# Designing a minibinder against inositol 2-dehydrogenase 2

The target is inositol 2-dehydrogenase 2 from Saccharopolyspora erythraea.

Target sequence: MTMNIGVIGCGLMGADHIRTLTTAVSGARVAAVNDADEGRAAGAAAEAEGARVHSDPFGLIDDAEVDAVVVASADETHEEFALACVRAGKPVLCEKPLATTSEACLRVVEAEMRGGRPLVQVGFMRRFDPSYLEMKRVLDSGRIGRALMLHSVHRNAGYPPALPDSALITGTGVHDIDIARWLLGQEIVTATAHTPRRSGLARPDFQDTRFLVLETENGVLVDVEIFVNAGYGYDVRGELVGELGSISLHPPATLTTRYEGLEGRPVARDFRPRFQDAYRNELQAWVTAGASGEVRGATAWDGYASAAVAEACLHSVATGSTAPVEIAPQPALYAPLAA

Starting minibinder: MIYILNHIANQLYYNLYMYGGYDDYTEEEVEEFRELLKEHGPDMTVEEFEEELDEVLEEIRENMPYKNSEKFKEYLEELKEDLIDVYKKFKEEQ

Predicted complex (target, then binder):
Amino acid sequence: MTMNIGVIGCGLMGADHIRTLTTAVSGARVAAVNDADEGRAAGAAAEAEGARVHSDPFGLIDDAEVDAVVVASADETHEEFALACVRAGKPVLCEKPLATTSEACLRVVEAEMRGGRPLVQVGFMRRFDPSYLEMKRVLDSGRIGRALMLHSVHRNAGYPPALPDSALITGTGVHDIDIARWLLGQEIVTATAHTPRRSGLARPDFQDTRFLVLETENGVLVDVEIFVNAGYGYDVRGELVGELGSISLHPPATLTTRYEGLEGRPVARDFRPRFQDAYRNELQAWVTAGASGEVRGATAWDGYASAAVAEACLHSVATGSTAPVEIAPQPALYAPLAA
Amino acid sequence: MIYILNHIANQLYYNLYMYGGYDDYTEEEVEEFRELLKEHGPDMTVEEFEEELDEVLEEIRENMPYKNSEKFKEYLEELKEDLIDVYKKFKEEQ
Repeated sequence: MTMNIGVIGCGLMGADHIRTLTTAVSGARVAAVNDADEGRAAGAAAEAEGARVHSDPFGLIDDAEVDAVVVASADETHEEFALACVRAGKPVLCEKPLATTSEACLRVVEAEMRGGRPLVQVGFMRRFDPSYLEMKRVLDSGRIGRALMLHSVHRNAGYPPALPDSALITGTGVHDIDIARWLLGQEIVTATAHTPRRSGLARPDFQDTRFLVLETENGVLVDVEIFVNAGYGYDVRGELVGELGSISLHPPATLTTRYEGLEGRPVARDFRPRFQDAYRNELQAWVTAGASGEVRGATAWDGYASAAVAEACLHSVATGSTAPVEIAPQPALYAPLAA
Repeated sequence: MIYILNHIANQLYYNLYMYGGYDDYTEEEVEEFRELLKEHGPDMTVEEFEEELDEVLEEIRENMPYKNSEKFKEYLEELKEDLIDVYKKFKEEQ
């Protein structure tokens, strides 16, 4: 059984998803594409070996030949397209963020509550990363005892010149927020943001560093180091500390090169080499789960919760004080079922 | 300085690779470079800068999925000319 996918947004991420769905995912094909730029849409259709081009994204969502939708367009469009997919009863993989505010994310949650089933998966791909999956498996086994603290490092080699520095939290740190909630199985209830000195490469009105301290409902502390001018490369690491042991997150590369008295491993410039398997696994799991009417990745609730934590972090930046995370009660729709 | 040039390379790489915007972000890359020169201008001759820039742009091109696109090659050539012009003016003011 082949799921016909429509893709809205054919920039870099959308094009990558089209390629992955076409070449590396079983049970799916890209049947339709949309982009506001006609050239990108035509190129994406050719990449998908003859996908139809829709000039109207809502026409794509309502197309009877489209079973499920990927939304990889600009952040500001995510809420309306996700809502349209929910109204149409179609599974949607919506790239993070689910919406630009927690209030907007909550509107998507409320639409799913009215429809009675989850349809939205949010593009938090780290949940599908082999290294993070192994970390969760070890924690869930009880082998290291209960989690006490999680250390997270998120360093990018650069940042888009036009973005405000709030994006360090809402665009970059949001991955660390989501993975912490997922690993620990707990909601985050307070956030404190510290601002290290900025690097000499930061433009005058841009803070390229943040250090977040998050506290979960059970008292686990999570720290998130963020630096977006790490000129040596893309560097995501971490350590989960339990009562009986710890788990350190290693880069997926297994090779160490020894040469002329040096020992090292290559460091990629961006997230793509680090998380290529995560994206493939995310898309495969989404296709597989969608065929059975399920969401097995981050839900609209997770999109909402991560946005609420990010907003608390931003409030803490503004006030210099610990901020509570303002979050609605979790609907029963998203509660885990008994095993 | 090598530090500043590496920063410019990373910013350009992020704009091109992460956002796919070689027709959307060119002026922003040039303006960011101009601003950095005001505060962090390297101690390189124009000739040294041109040589390093050529190496950086070729490395970036080779790592893009659209590396053989004529439109992309033209974009890189125009960007190169703009960055060299900005650097020449910076060196003249020293």

All structures and binding outcomes described here are computed predictions, not measurements.

## The binder's first two helices

Round 1 makes I4M, N6T and N10E in helix 1 of the binder. The starting design has no reliable pose, so the old residues have no assignable contacts. The prediction places the variant below the parent sequence. It also lacks a dependable pose, leaving the loss unexplained, and is set aside.

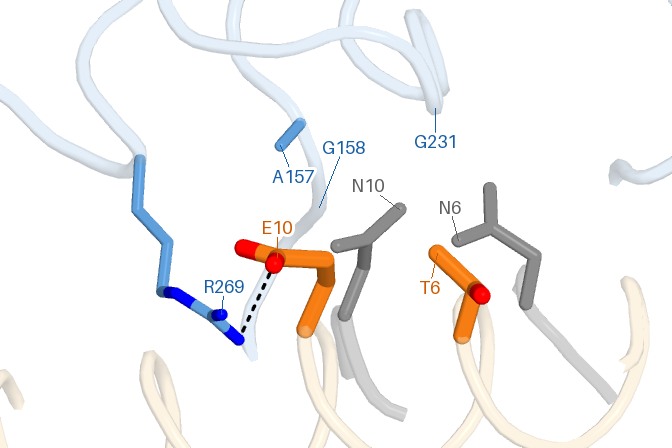
Binder changes N10E and N6T near target A157, G231 and R269, with old side chains gray, new ones orange and target residues blue. These views use one predicted model apiece and draw its polar contacts as dashes; a bond that most other predictions lack is treated as absent in the text.

Round 2 makes Y13F in helix 1 and H40N in helix 2, again with no known contacts for the old residues. The predicted verdict is improved binding, and this becomes the parent sequence. F13 packs against target L12, D270 and F271, while N40 finds no lasting partner. Removing the hydroxyl may make the ring easier to bury, although neither change is tested alone.

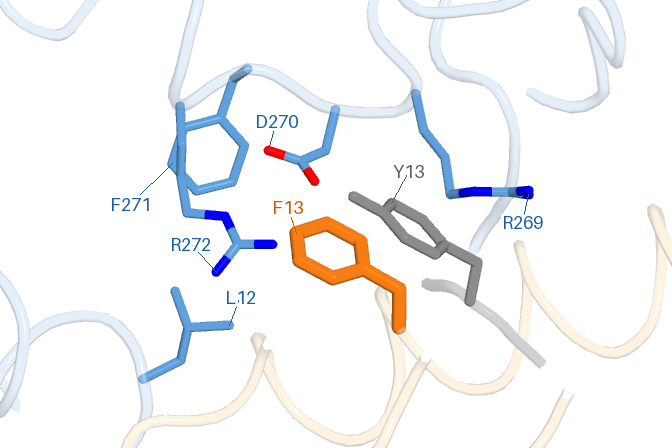
Y13F with target L12, D270, F271 and R272.

Round 3 makes M1Y and E32L. Binder M1 has no regular contact, whereas E32, in helix 2, hydrogen-bonds to target Y159 and forms a salt bridge with target R203. Computationally, the variant binds less well than the parent sequence, which stays. No reliable pose remains, perhaps because leucine can supply neither polar interaction.

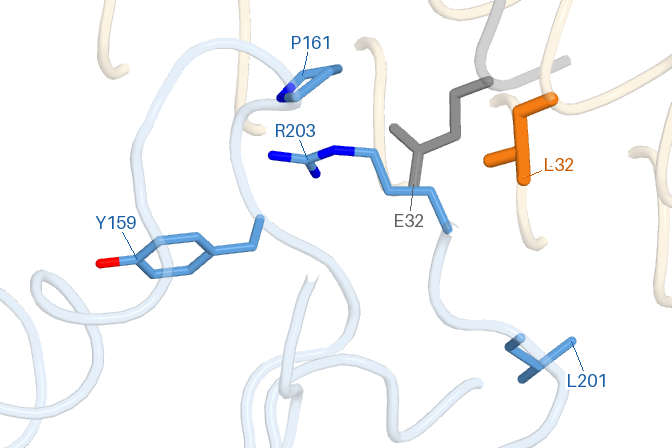
E32L with target Y159, P161 and R203.

Round 4 makes E32H, N63E and E74K. Binder E32 has the partners just described, the backbone of N63 in helix 3 hydrogen-bonds to target R272, and E74 in helix 4 has no consistent contact. The variant is predicted to engage about as strongly as the parent sequence and is not adopted. H32 hydrogen-bonds to the target's L201 backbone and rests against R203. E63 pairs with target R269 and R272 but approaches the like-charged D270. Helix 1 gains contacts with target L12, A157 and Y159 while losing those with R269 and F271, so gains and losses may cancel.

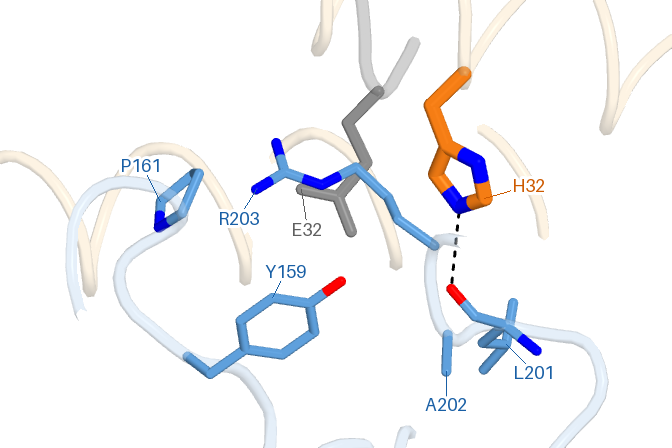
E32H with target Y159, L201 and R203.

## The target loop around P160

Round 5 makes Q11N and M18E in helix 1 and E29F in helix 2. Binder Q11 lies against target Y159 and P161, M18 against P160 and L163, and E29 against P161. The predicted outcome is a large improvement, and all three changes enter the parent sequence. The shorter N11 hydrogen-bonds to the target's Y159 backbone, and F29 offers P161 an aromatic face, a good match for a proline ring. E18 keeps the methionine's packing but sits near the like-charged target D75. The first two look the likelier contributors, but none is isolated.

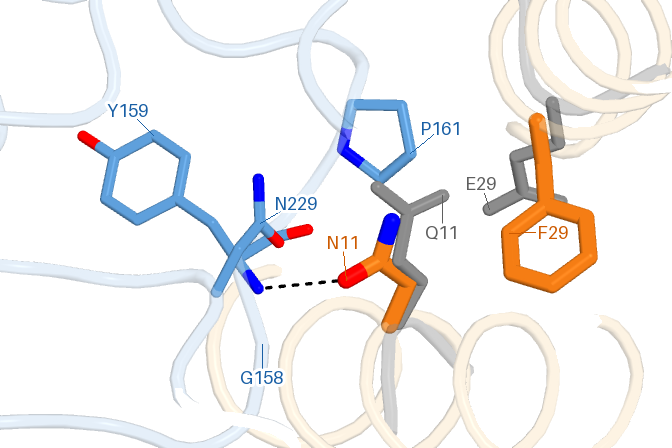
Q11N and E29F with target G158, Y159 and P161.

Round 6 makes Y14I, Y22R and L36M. Binder Y14 spreads across target N156, G158, Y159 and P160, Y22 in the following loop leans on target R40, and L36 meets target L201. The predicted effect on binding is strongly detrimental, and the changes are dropped. The model finds no trustworthy pose. Isoleucine probably cannot cover the loop as a flat ring does, and R22 would bring a positive charge toward the target's arginine.

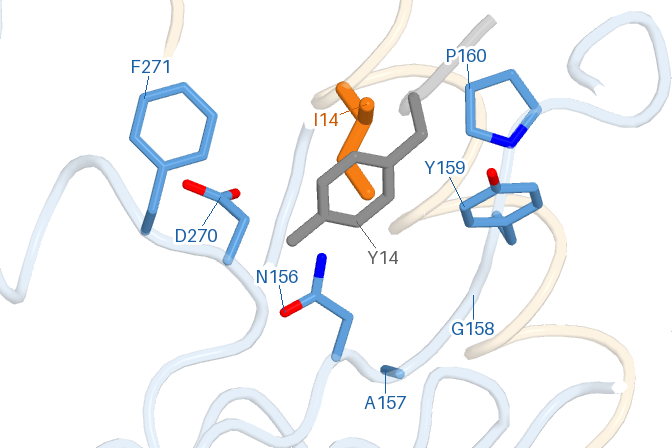
Y14I with target N156, G158, Y159 and P160.

## The hydrophobic patch at L12 and its surroundings

Round 7 makes F13E and Y19F in helix 1. Binder F13 is nestled among target L12, D270, F271 and R272, while Y19 contacts A162 and L163. The model ranks the variant far below the parent sequence, which is retained. The binder adopts another pose, with E13 forming a salt bridge to target R269 and F19 only grazing target L12. A carboxylate seems poorly suited to the ring's former site.

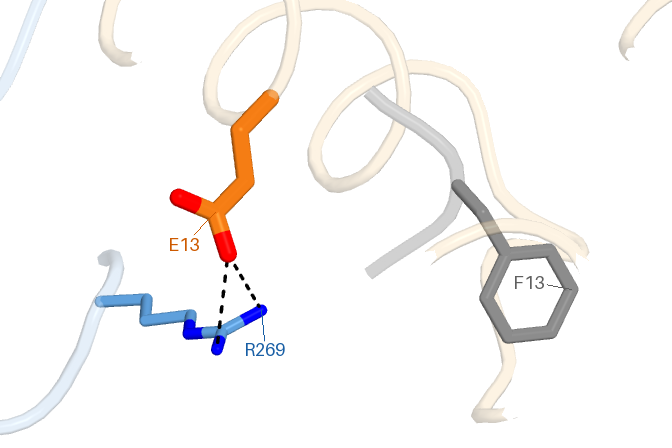
F13E and target R269, with the two binders superimposed.

Round 8 makes L36V, E70K and F90Y. Binder L36 touches target L201, while the two helix 4 residues have no persistent contacts. Predicted binding holds about steady, and the parent sequence is unchanged. V36 still reaches L201, suggesting that a smaller aliphatic group suffices. Binder E32 gains contact with target R203 and N40 with the G200 backbone, but binder D23 loses both its salt bridge to target R40 and its proximity to the like-charged D37.

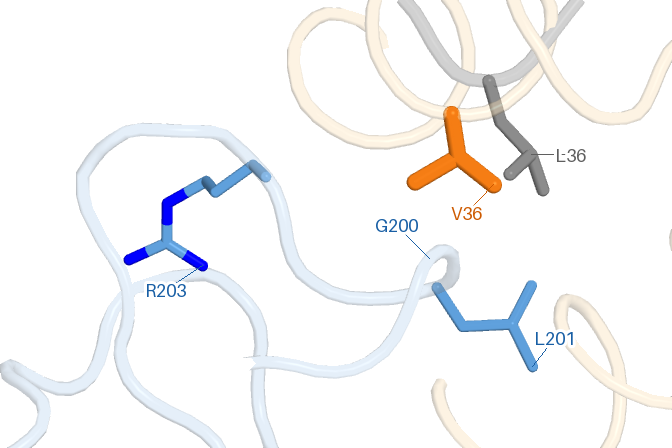
L36V with target G200, L201 and R203.

Round 9 makes Y22M, E28A and Y66H. The binder's loop tyrosines Y22 and Y66 rest on target R40 and G11 respectively, and E28 on P161 and A162. In the computation, the variant binds far less well than the parent sequence and is discarded. A28 keeps both neighbors, but M22 loses contact and H66 shifts to target L12. Binder F13 also leaves L12, and E18 leaves L163. The tyrosines may help seat helix 1, though their roles cannot be separated.

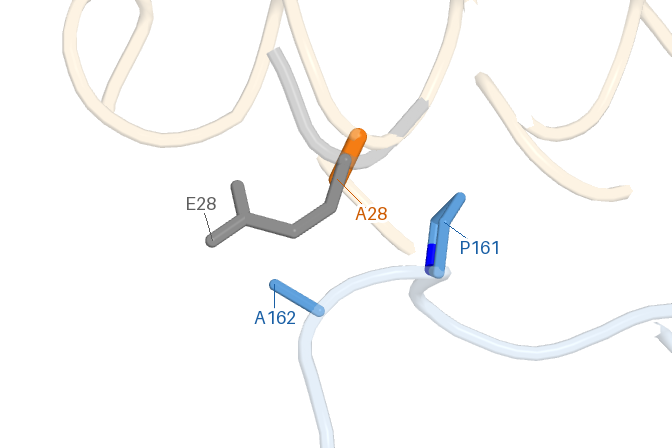
E28A with target P161 and A162.

Round 10 makes F13D and M64N. Binder F13 and the loop residue M64 both pack against target L12. The variant is predicted to engage less strongly than the parent sequence, which stands. In an altered pose, D13 pairs with target R269 and N64 has no stable partner. Stripping two nonpolar side chains from the same leucine plausibly costs more than the salt bridge returns.

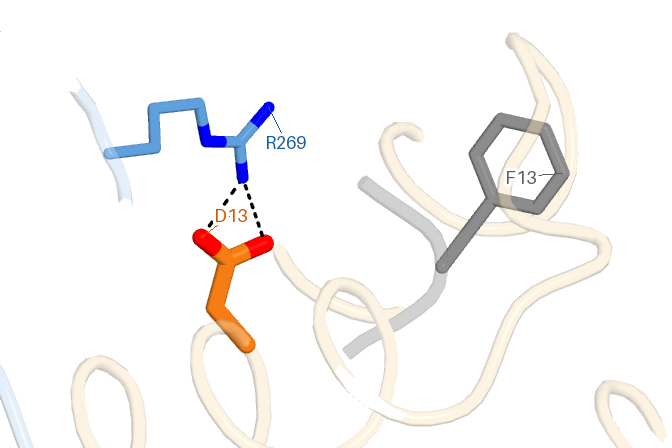
F13D and target R269, with the two binders superimposed.

Round 11 combines F13E, at the ring that contacts target L12 and F271, with K89L, at a helix 4 position without regular contacts. The computed outcome is a large loss, and neither change is kept. Again the binder moves and E13 pairs with target R269, while L89 merely brushes target A202. Similar results with different companion changes point toward F13E as the cause.

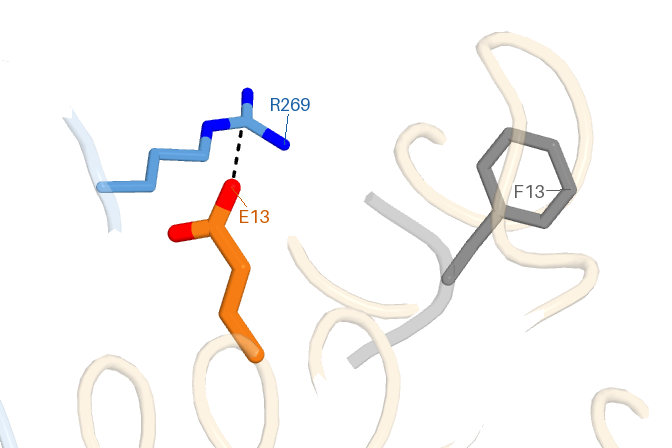
F13E beside target R269 in an overlay of the two binders.

## The helical face and its flanking contacts

Round 12 makes N15L, E28M and E32R. Binder N15 skims target P160 and P161, E28 contacts P161 and A162, and E32 now lies against P161. The modelled effect on binding is severely detrimental, so the parent sequence stays. No dependable pose emerges. Reversing the charge at binder position 32 could repel the nearby target R203, but the other changes may share responsibility.

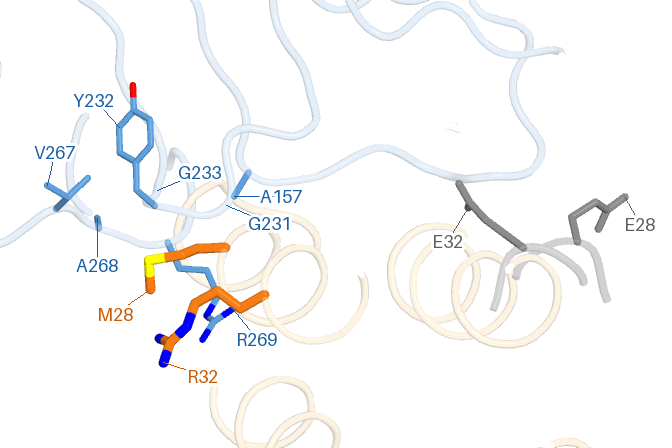
E32R and E28M, overlaid on the parent's pose, with target A157, G231, Y232 and R269.

Round 13 makes N10Q and Y14S. Binder N10 hydrogen-bonds to the target's A157 backbone and to R269, while Y14 covers the loop from N156 to P160. The prediction puts this variant far below the parent sequence, and it is dropped. Its pose is undetermined. Glutamine's extra carbon may misplace the amide, and serine, like isoleucine earlier, lacks the ring's broad surface.

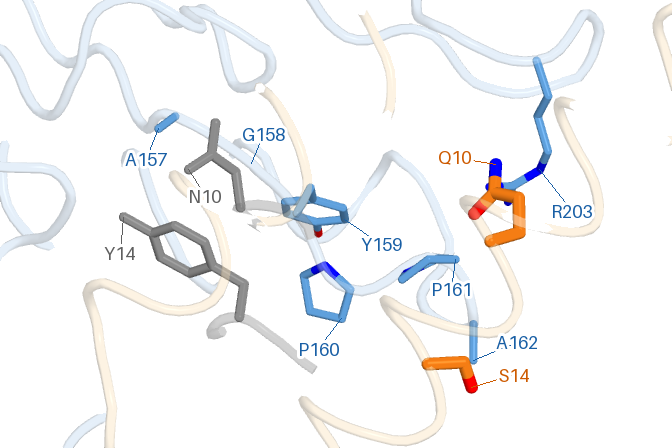
Y14S and N10Q, overlaid on the parent's pose, with target A157, G158, Y159 and P160.

Round 14 makes F13N, N15F and M64N. Binder F13 and M64 share target L12, and N15 lightly contacts P160 and P161. Predicted binding is much worse, leaving the parent sequence in place. The binder repositions, and none of the new residues holds a contact. Since asparagine is neutral, the losses at position 13 may reflect missing hydrophobic packing as well as added charge.

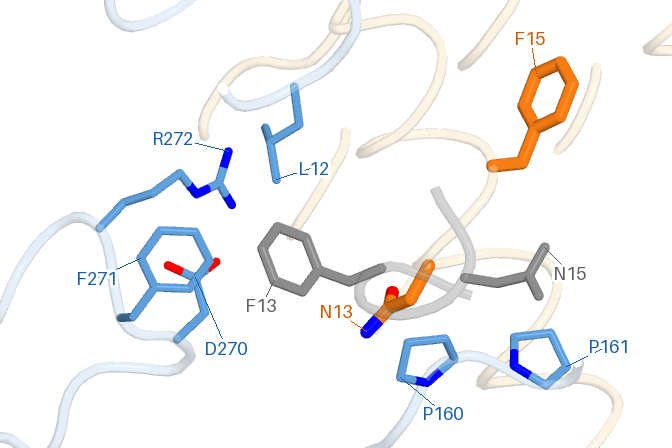
F13N and N15F with target L12, P160, P161 and F271.

Round 15 makes A9E, E32D and Y66F. Binder A9 just reaches target R269, E32 touches P161, and Y66 touches G11. Computationally, the variant binds much less favorably than the parent sequence and is not carried forward. In a new pose, E9 and D32 have no lasting partners, and F66 lies against target G39 and R40. Aspartate may be too short, but the contacts do not reveal which change moves the binder.

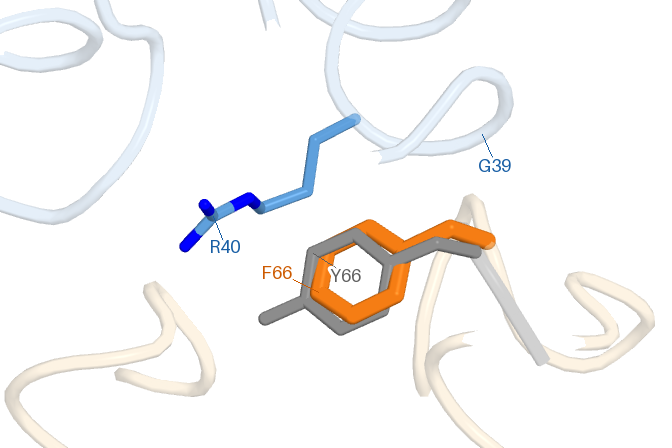
Y66F and target G39 and R40, with the two binders superimposed.

Round 16 makes L36V, N63E and F90Y. Binder L36 contacts target L201, the N63 backbone bonds to target R272, and F90 has no consistent partner. The variant is predicted to engage more strongly and becomes the parent sequence. V36 retains L201, and E63 forms a salt bridge with R272 despite the nearby target D270. Binder E32 and N40 gain the same contacts as in round 8. That level round had E70K in place of N63E, so the salt bridge probably helps, though the absence of E70K could also matter.

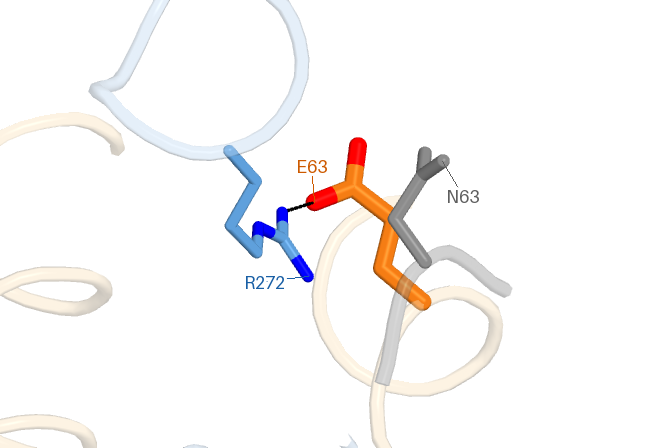
N63E with target R272.

Round 17 makes N11F, F13W and G21D. Binder N11 hydrogen-bonds to the target's Y159 backbone, F13 packs against target L12 and D270 to R272, and G21 grazes target R40. The predicted outcome is a large loss, and the changes are rejected. No reliable pose survives. Phenylalanine cannot make the amide's hydrogen bond, tryptophan may overfill its site, and replacing glycine may strain the loop.

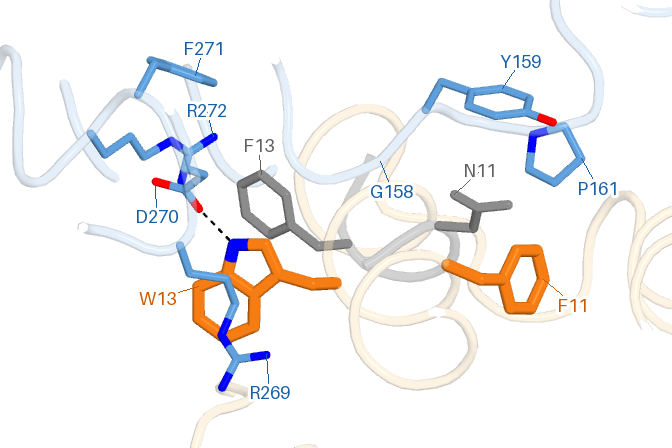
F13W and N11F with target Y159, P161, F271 and R272.

## What the target asks of a binder

The best design comes from round 16 and carries Q11N, Y13F, M18E, E29F, L36V, H40N, N63E and F90Y. It has a confidently modelled interface and is predicted to bind far better than the start.

Final sequence: MIYILNHIANNLFYNLYEYGGYDDYTEEFVEEFREVLKENGPDMTVEEFEEELDEVLEEIREEMPYKNSEKFKEYLEELKEDLIDVYKKYKEEQ

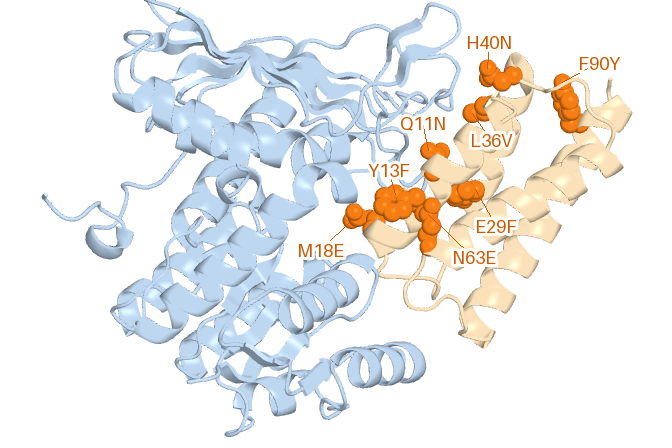
The final complex, with the target pale blue, the binder pale orange and side chains that differ from the start as orange spheres.

The predictions favor an interface built on binder helix 1. Position 13 suits phenylalanine, which joins binder Y17 against target L12 and F271, with M64 and P65 also covering L12. Position 14 suits a broad aromatic ring across the target loop from N156 to P160. Short amides at binder positions 6, 10 and 11 bond to the target backbone at G231, A157 and Y159, the first two also reaching R269.

Around this core, the predictions favor an aromatic residue at binder position 29 against target P161 and a modest aliphatic one at 36 against L201. Glutamate fits at 32 beside target Y159 and R203, where histidine also appears tolerated, and at 63 opposite R272. Binder tyrosines 22 and 66 flank target R40.

The predictions disfavor variants with polar, acidic or bulkier residues at binder position 13, without the rings at 14 or 22, or with leucine, arginine or aspartate at 32. Because every round combines changes, these preferences are inferences, best supported at position 13, where a new salt bridge never makes up for the lost packing in the model.